# Nanobody substitutions against a Chryseobacterium DUF4129 protein

The target was a DUF4129 domain-containing protein from Chryseobacterium, possibly a single domain of it.

Target sequence: MKFEKSGDFRSAVRYQFLFVLKKLSDKKLITWNPEKTNKDYVAELQTSHLKNAFYDLSYIFDYVWYGEFTIDEESYIKFKNQYQSFKA

Starting nanobody, numbered sequentially along the chain: EVQLVESGGGLVQPGGSLRLSCAASGRTSDIHKMGWFRQAPGKGRELVASIARKDGWTYYPDSVEGRFTISRDNAKRMVYLQMNSLRAEDTAVYYCAAKDIFLDGGRYYYWGQGTQVTVSS

Here is the predicted structure of the unmutated complex.
């Protein structure tokens, strides 16, 4: 939200990803732990559909955040839509 | 631009096997995943297998788990679908597809022409 207004779309993607993790944890589909990897969370999810959807969201996060890729607003909106369409 | 060309479809008896092939050409460096979809008459397209480019991670829906296996040969730029224990409900047109993280909202953007698989007694 605040990152979107400032044009910091890398941080905005990170926020969207963390919100997905919170949603999964609140529904007890994962146990959140700062020492776990995204592969650990894929393994914790029980249905193949959830695993597949989360894999794609974690791929976006890894590409954007650890790649330090510069994102324009158009690309960010497409990523945000993918994050916000995620159904736990 | 990416082009995908399927082969290997045909007629097979229930319980039989087929192996589909997908040759990829063009600019494949940005491809995130490749997958196989199927579409039976009067139904929507259904993803039946996918393989991620980064680490080879695979996905199968429950309807085909244990019967279908997706694989790749990166040197030949080929993706394969081995279909075993085929059933009448597997009858469909099978499409090879690929997606780029940035195109079409992360949906599968590139598609082959499709190859018919018919499972009948």
């Amino acid at each position: 939200m605040k990152f979107e207004k400032s044009g910091d779309f890398r941080s905005a993607v990170r926020y969207q990803f963390l919100f997905v993790l919170k949603k999964l944890s609140d529904k007890k589909l994962i146990t959140w732990n700062p020492e776990k990897t995204n592969k650990d969370y894929v393994a914790e999810l029980q249905t193949s559909h959830l695993k597949n959807a989360f894999y794609d969201l974690s791929y976006i996060f890894d590409y954007v955040w650890y790649g330090e890729f510069t994102i324009d607003e158009e690309s960010y909106i497409k990523f945000k839509n993918q994050y916000q369409s995620f159904k736990a | 631009e990416v082009q995908l060309v399927e082969s290997g479809g045909g007629l097979v008896q229930p319980g039989g096997s087929l192996r589909l092939s997908c040759a990829a050409s063009g600019r494949t460096s940005d491809i995130h995943k490749m997958g196989w979809f199927r579409q039976a008459p009067g139904k929507g397209r259904e993803l039946v297998a996918s393989i991620a480019r980064k680490d080879g991670w695979t996905y199968y829906p429950d309807s085909v788990e244990g019967r279908f296996t997706i694989s790749r040969d990166n040197a030949k730029r080929m993706v394969y679908l081995q279909m075993n224990s085929l059933r009448a409900e597997d009858t469909a047109v099978y499409y090879c597809a690929a997606k780029d993280i940035f195109l079409d909202g992360g949906r599968y953007y590139y598609w082959g022409q499709g190859t018919q698989v018919t499972v009948s007694s």

All structures and effects on binding described here were computed, not measured.

## 1. p.His32Asn

In the binder's CDR1, His32 hydrogen-bonded to target Asp56 and lay against target Tyr59. Replacing it with asparagine was predicted to improve binding, and this variant became the parent. Asn32 kept the Tyr59 contact but lost the hydrogen bond. That bond was apparently dispensable, although the contacts did not explain the gain.

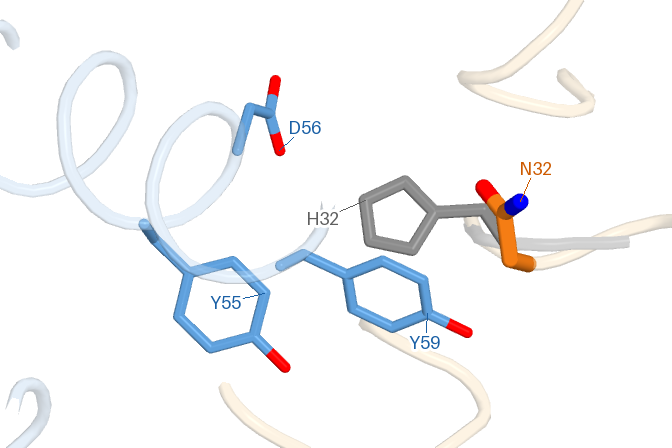
Close-up of p.His32Asn with target Tyr55, Asp56 and Tyr59, showing the old side chain in gray, the new one in orange and target residues in blue. Dashes in these pictures mark polar contacts in a single prediction; only those that persist from model to model count as bonds in the text.

## 2. p.Trp57Lys

Trp57, in CDR2, covered a helical patch formed by target Val42, Lys51, Asn52 and Tyr55. With lysine in its place, predicted affinity was far lower, so the parent stayed. No reliable complex was modelled. A flexible, charged chain probably could not replace the broad ring, particularly beside the like charge of target Lys51.

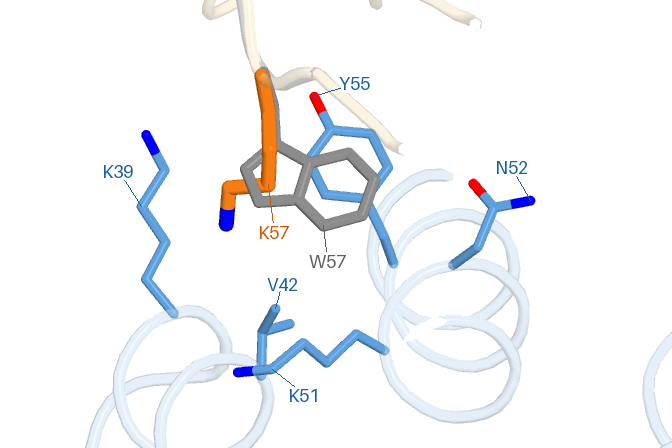
The p.Trp57Lys variant overlaid on the parent's pose, with target Val42, Lys51, Asn52 and Tyr55.

## 3. p.Phe102Tyr

Phe102, in CDR3, rested against target Tyr59, Ile60, Tyr63 and Phe79. Adding a hydroxyl made computed binding go down, and the substitution was dropped. Tyr102 hydrogen-bonded to Tyr63 and still touched Phe79, but left Tyr59 and Ile60. Binder Ile101 gained contact with Tyr63 while losing its backbone hydrogen bond to target Gln82. The polar tip may have been a poor match for this largely hydrophobic surface.

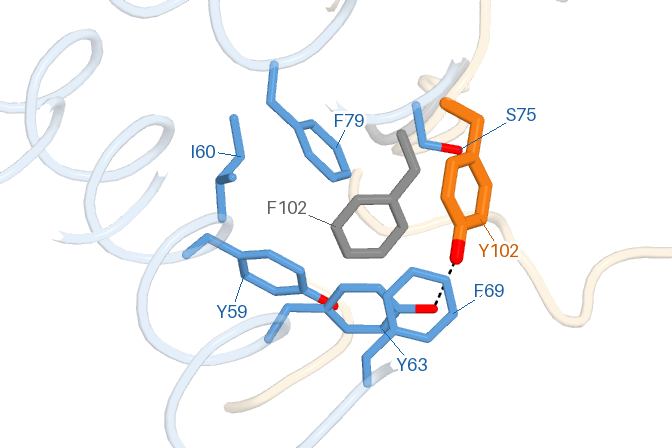
Position of p.Phe102Tyr among target Tyr59, Ile60, Tyr63 and Phe79.

## 4. p.Ile101Thr

The neighboring CDR3 residue, Ile101, contacted target Tyr59 and Ile60, and its backbone hydrogen-bonded to Gln82. Threonine was predicted to weaken binding and was not kept. Thr101 touched only Tyr63, while binder Phe102 reached target Phe69 and the backbone of binder Gly106 took over the bond to Gln82. The smaller, more polar side chain likely gave up useful hydrophobic burial.

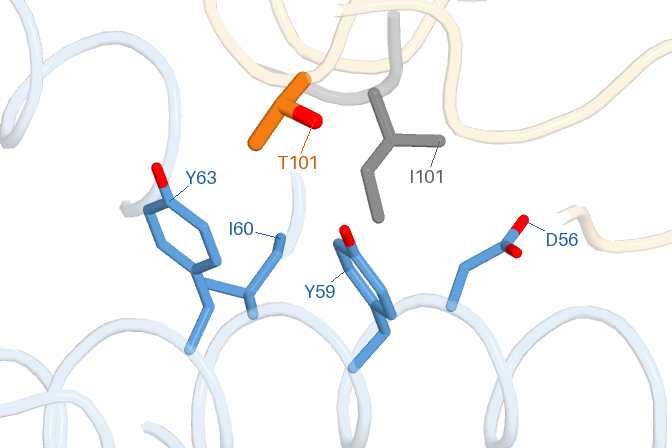
Close-up of p.Ile101Thr near target Tyr59, Ile60 and Tyr63.

## 5. p.Lys54Ile

In the parent, CDR2 residue Lys54 leaned on target Tyr59. Isoleucine left predicted affinity essentially unchanged, so lysine remained. Ile54 made the same contact, suggesting that either hydrocarbon chain could serve against the ring. In CDR3, Ile101 picked up target Tyr63, and the backbone bond to Gln82 passed from Ile101 to Gly105.

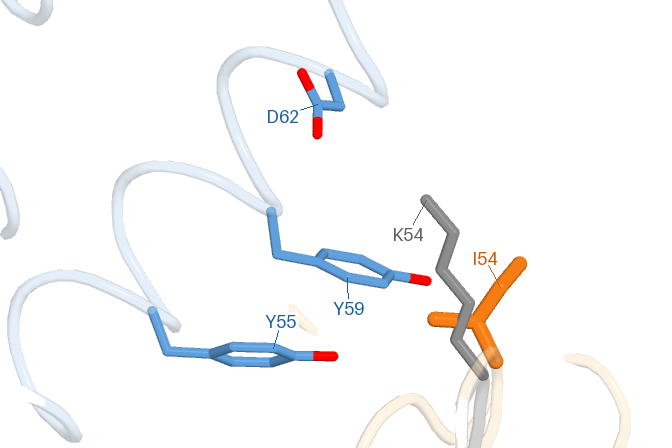
View of p.Lys54Ile with target Tyr55, Tyr59 and Asp62.

## 6. p.Trp57Phe

This substitution exchanged the indole lying over target Val42, Lys51, Asn52 and Tyr55 for a phenyl ring. Computed binding went up, giving a new parent with Asn32 and Phe57. Phe57 preserved all those contacts, and Ile101 gained target Tyr63, although binder Asp55 lost a salt bridge to target Lys39. The smaller ring may have fitted more comfortably while supplying the flat face that lysine lacked.

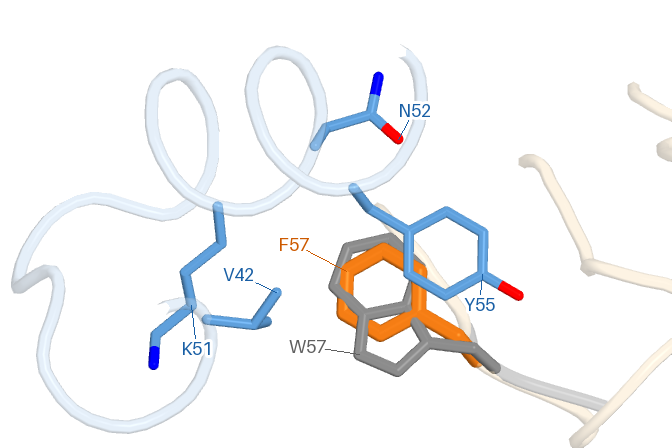
Close-up of p.Trp57Phe against target Val42, Lys51, Asn52 and Tyr55.

## 7. p.Tyr59Leu

The binder's own Tyr59, in CDR2, sat against target Ser48 and Asn52. Leucine was predicted to impair binding severely and was discarded. The variant had no dependable docked structure to inspect, but a shorter, branched side chain plausibly lacked the reach and flat surface needed along these polar residues.

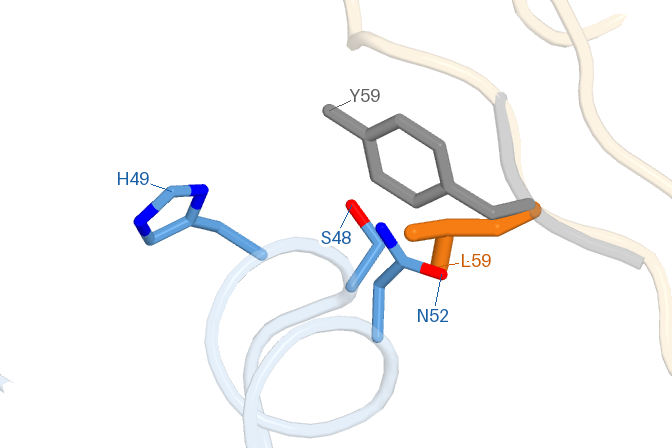
The p.Tyr59Leu variant overlaid on the parent's pose, with target Ser48, His49 and Asn52.

## 8. p.Gly106Lys

Gly106, in CDR3, only grazed target Gln82. Predicted affinity was lower with lysine, and glycine was retained. Lys106 did form a hydrogen bond to target Ser85. An exposed bond of this kind competes with water, however, and may not have offset the loss of glycine's backbone freedom.

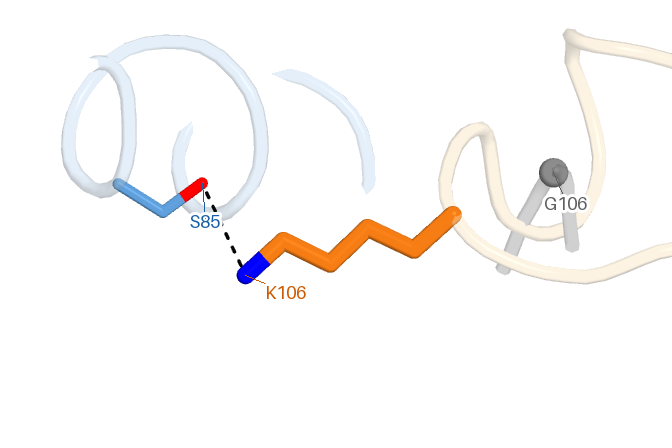
View of p.Gly106Lys and target Ser85, with the parent overlaid on the variant's pose.

## 9. p.Phe102Tyr

Tyrosine was now tried at position 102 in the parent carrying Phe57, where Phe102 touched target Tyr63 and Phe79. The change was predicted to weaken binding and was again set aside. Tyr102 kept both contacts, added Ser75 and hydrogen-bonded to Tyr63. Extra contacts thus brought no benefit, perhaps because the hydroxyl was costly to strip of water or to accommodate.

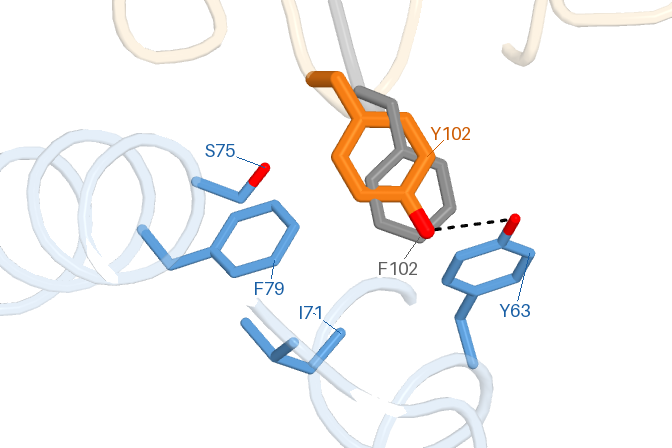
Close-up of p.Phe102Tyr with target Tyr63, Ile71, Ser75 and Phe79.

## 10. p.Asp55Phe

Binder Asp55, in CDR2, both hydrogen-bonded to and lay against target Tyr55. Computed binding went down sharply with phenylalanine, leaving the parent in place. The model could not settle on a trustworthy binding arrangement. Phenylalanine's side chain cannot make that hydrogen bond, and its bulk may also have disturbed the loop.

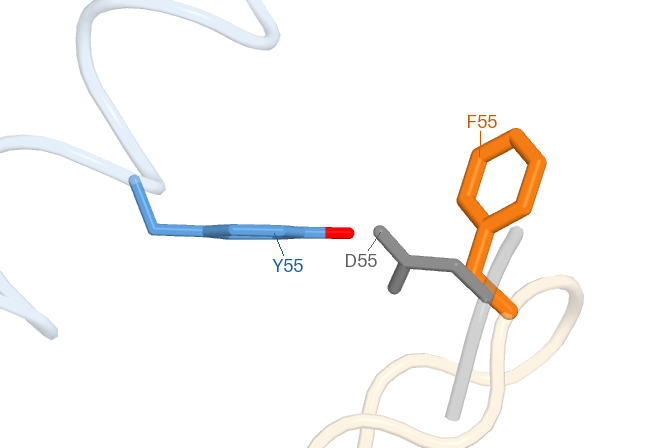
The p.Asp55Phe variant overlaid on the parent's pose, beside target Tyr55.

## 11. p.Gly105Thr

Gly105, in CDR3, used its backbone to hydrogen-bond to target Gln82. Threonine gave a much lower predicted affinity and was rejected. Yet Thr105 bonded to Gln82 and touched Phe79, and binder Gly106 added a backbone bond to Gln82. These contacts did not account for the drop; the loop may have needed a backbone shape that glycine adopts most easily.

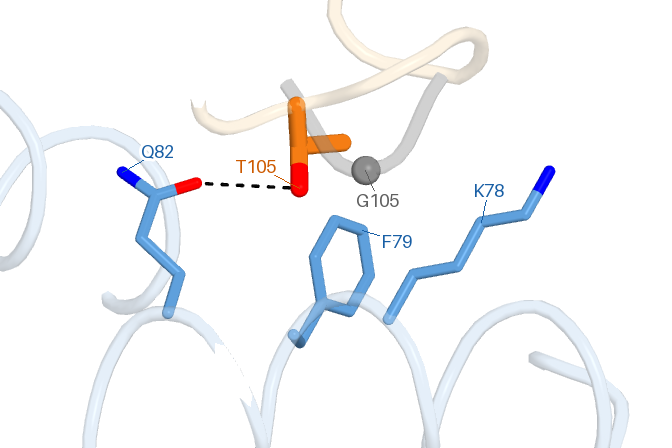
Close-up of p.Gly105Thr near target Lys78, Phe79 and Gln82.

## 12. p.Phe102Leu

Here the CDR3 ring touching target Tyr63 and Phe79 was replaced by leucine. This was predicted to strengthen binding, and Leu102 joined Asn32 and Phe57 in the parent. Leu102 contacted only Tyr63, and binder Lys33 lost its contact with target Tyr55, so added contacts were not the explanation. Taken with the tyrosine variants, the result suggested a preference for a compact, nonpolar side chain.

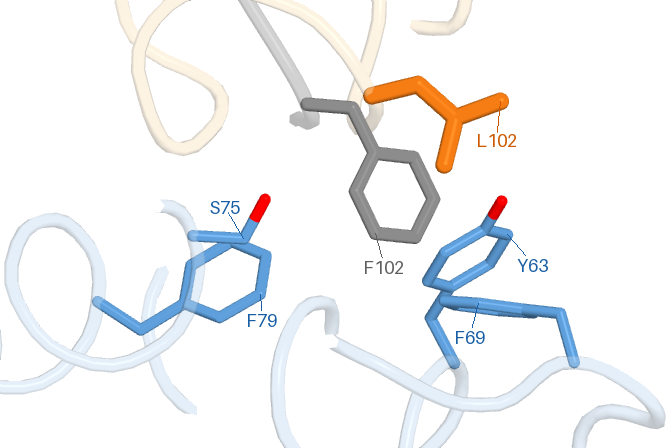
Position of p.Phe102Leu among target Tyr63, Phe69, Ser75 and Phe79.

## 13. p.Gly105Arg

Arginine was next placed at Gly105, whose backbone still bonded to target Gln82. Computed binding went down steeply, and the parent was unchanged. Arg105 merely brushed Gln82, and binder Leu102 came away from target Tyr63. Since threonine had also fared badly, the likely problem was having a side chain here at all.

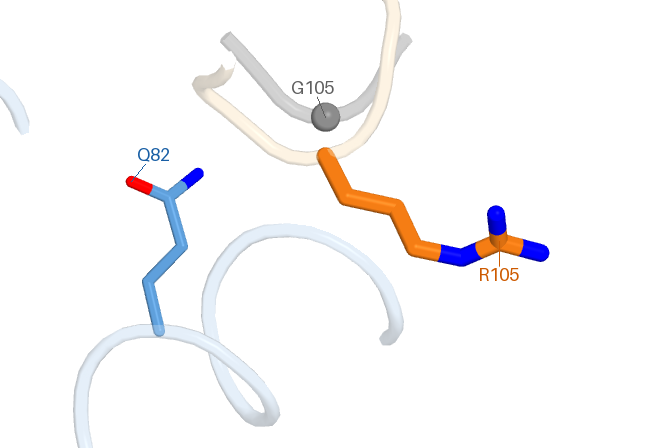
View of p.Gly105Arg and target Gln82, with the parent overlaid on the variant's pose.

## 14. p.Phe57Thr

Binder Phe57 spanned target Val42, Lys51, Asn52 and Tyr55. Its replacement by threonine was predicted to impair binding greatly and was not carried forward. No convincing complex emerged. Threonine was presumably too small to cover the patch that both aromatic residues had occupied.

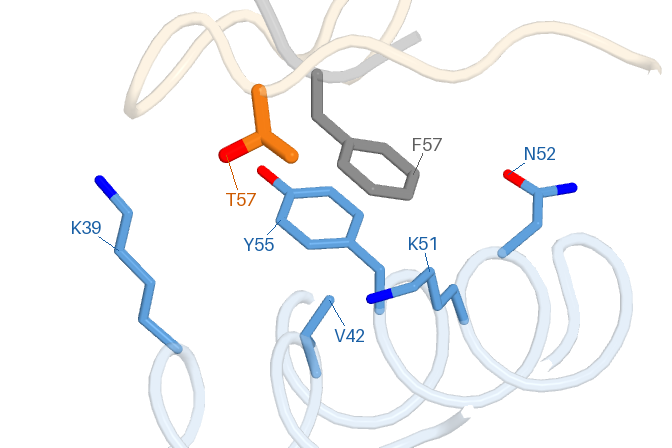
Close-up of p.Phe57Thr with target Val42, Lys51, Asn52 and Tyr55.

## 15. p.Arg107Asp

Arg107, in CDR3, made only glancing contact with target Gln82. Reversing its charge had no appreciable effect on computed binding, so arginine stayed. Asp107 was just as peripheral, which probably explained why its charge mattered so little.

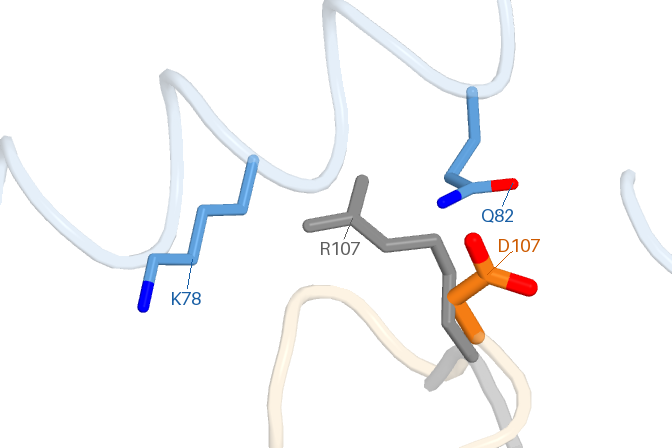
View of p.Arg107Asp near target Lys78 and Gln82.

## 16. p.Phe57Lys

Lysine was substituted for the phenyl ring lying on target Val42, Lys51, Asn52 and Tyr55. Predicted affinity was far lower, and Phe57 was kept. As with p.Trp57Lys, the binder could not be placed reliably. Neither a long, charged chain nor a short, polar one had served here, pointing to a need for an aromatic face.

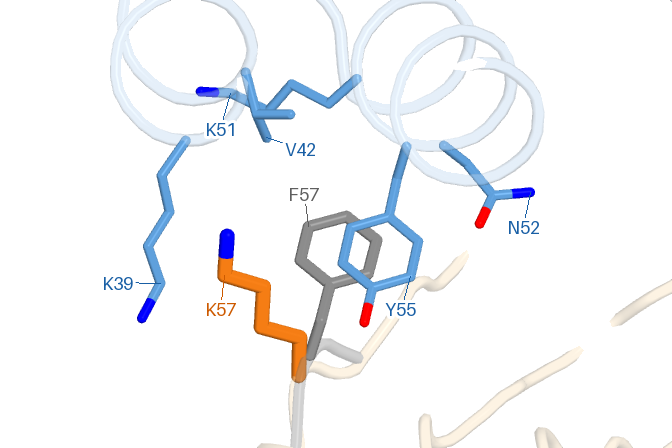
The p.Phe57Lys variant overlaid on the parent's pose, with target Val42, Lys51, Asn52 and Tyr55.

## 17. p.Ala52Phe

Binder Ala52, in CDR2, set its methyl group against target Tyr55. Phenylalanine was predicted to weaken binding drastically and was dropped. Phe52 reached target Tyr55, Asp56 and Tyr59, but binder Phe57 lost target Lys51 and Asn52, and framework Tyr60 lost its backbone hydrogen bond to target Ser48. The large ring seemed to act as a wedge, lifting neighboring residues off the target.

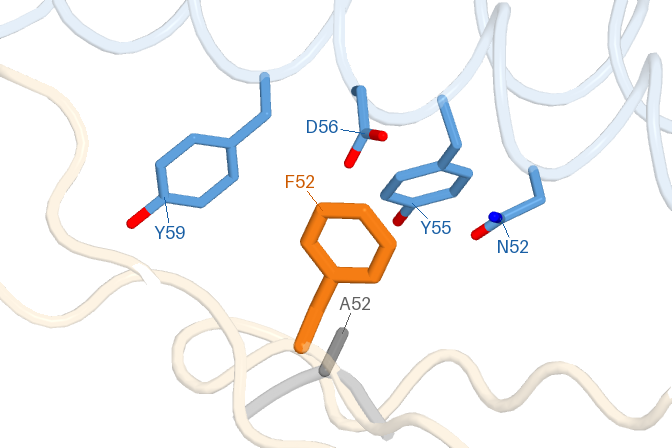
Close-up of p.Ala52Phe with target Asn52, Tyr55, Asp56 and Tyr59.

## 18. p.Ser50Thr

Ser50, in CDR2, scarcely reached target Asn52. With threonine, computed binding went down, and serine was retained. Thr50 touched Asn52 just as lightly, so the contacts offered no explanation. The extra methyl may have crowded nearby binder residues.

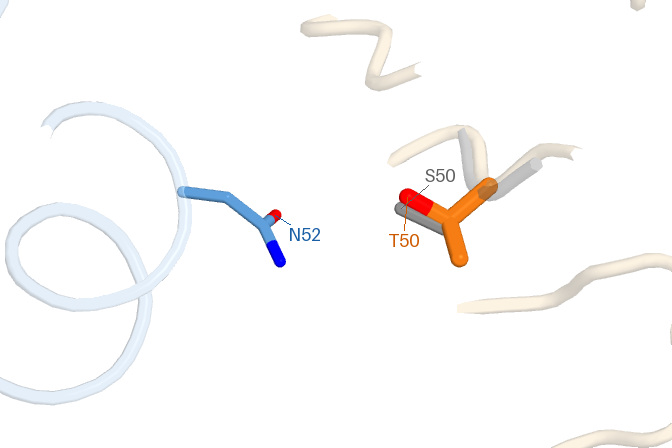
View of p.Ser50Thr beside target Asn52.

## What this target wants from a binder

The best design was p.His32Asn/p.Trp57Phe/p.Phe102Leu. Its interface was modelled with confidence, and its predicted affinity was far higher than that of the starting nanobody.

Final sequence: EVQLVESGGGLVQPGGSLRLSCAASGRTSDINKMGWFRQAPGKGRELVASIARKDGFTYYPDSVEGRFTISRDNAKRMVYLQMNSLRAEDTAVYYCAAKDILLDGGRYYYWGQGTQVTVSS

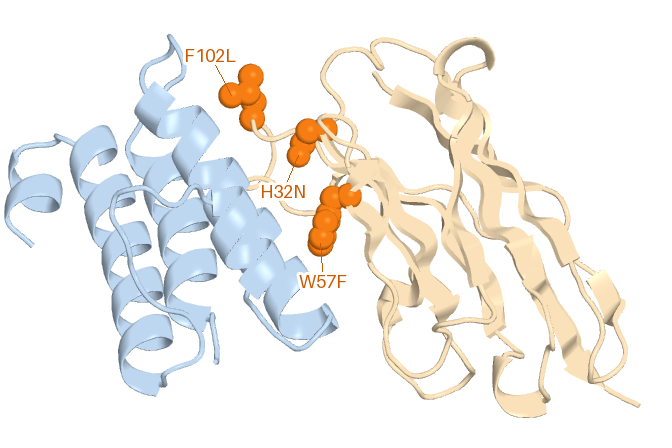
The whole final complex, with the target in pale blue, the binder in pale orange and side chains differing from the start as orange spheres.

In CDR2, the predictions favored an aromatic ring at position 57, phenylalanine over tryptophan, to cover target Val42, Lys51, Asn52 and Tyr55. They also favored keeping binder Tyr59 against target Ser48 and Asn52, with a small Ala52 and a hydrogen-bonding Asp55 against target Tyr55. In CDR1, asparagine was preferred to histidine at position 32, beside target Tyr59.

In CDR3, they favored aliphatic side chains: Ile101 against target Tyr59, Ile60, Tyr63 and Phe79, and Leu102 against Tyr63. Glycine was preferred at 105, where the backbone bonded to target Gln82, and at 106.

The final model also held salt bridges from binder Lys33 and Lys99 to target Asp56, and from binder Asp104 to target Lys78, though these positions were never varied. Binder Lys54 paired with target Asp62, but it had tolerated isoleucine in an earlier parent, and position 107 tolerated a charge reversal.

The predictions argued against losing the rings at binder positions 57 and 59, adding bulk at 50, 52 or 55, introducing hydroxyls at 101 or 102, and replacing Gly105 or Gly106. Side chains that fitted without disturbing their neighbors appeared to matter more than additional contacts.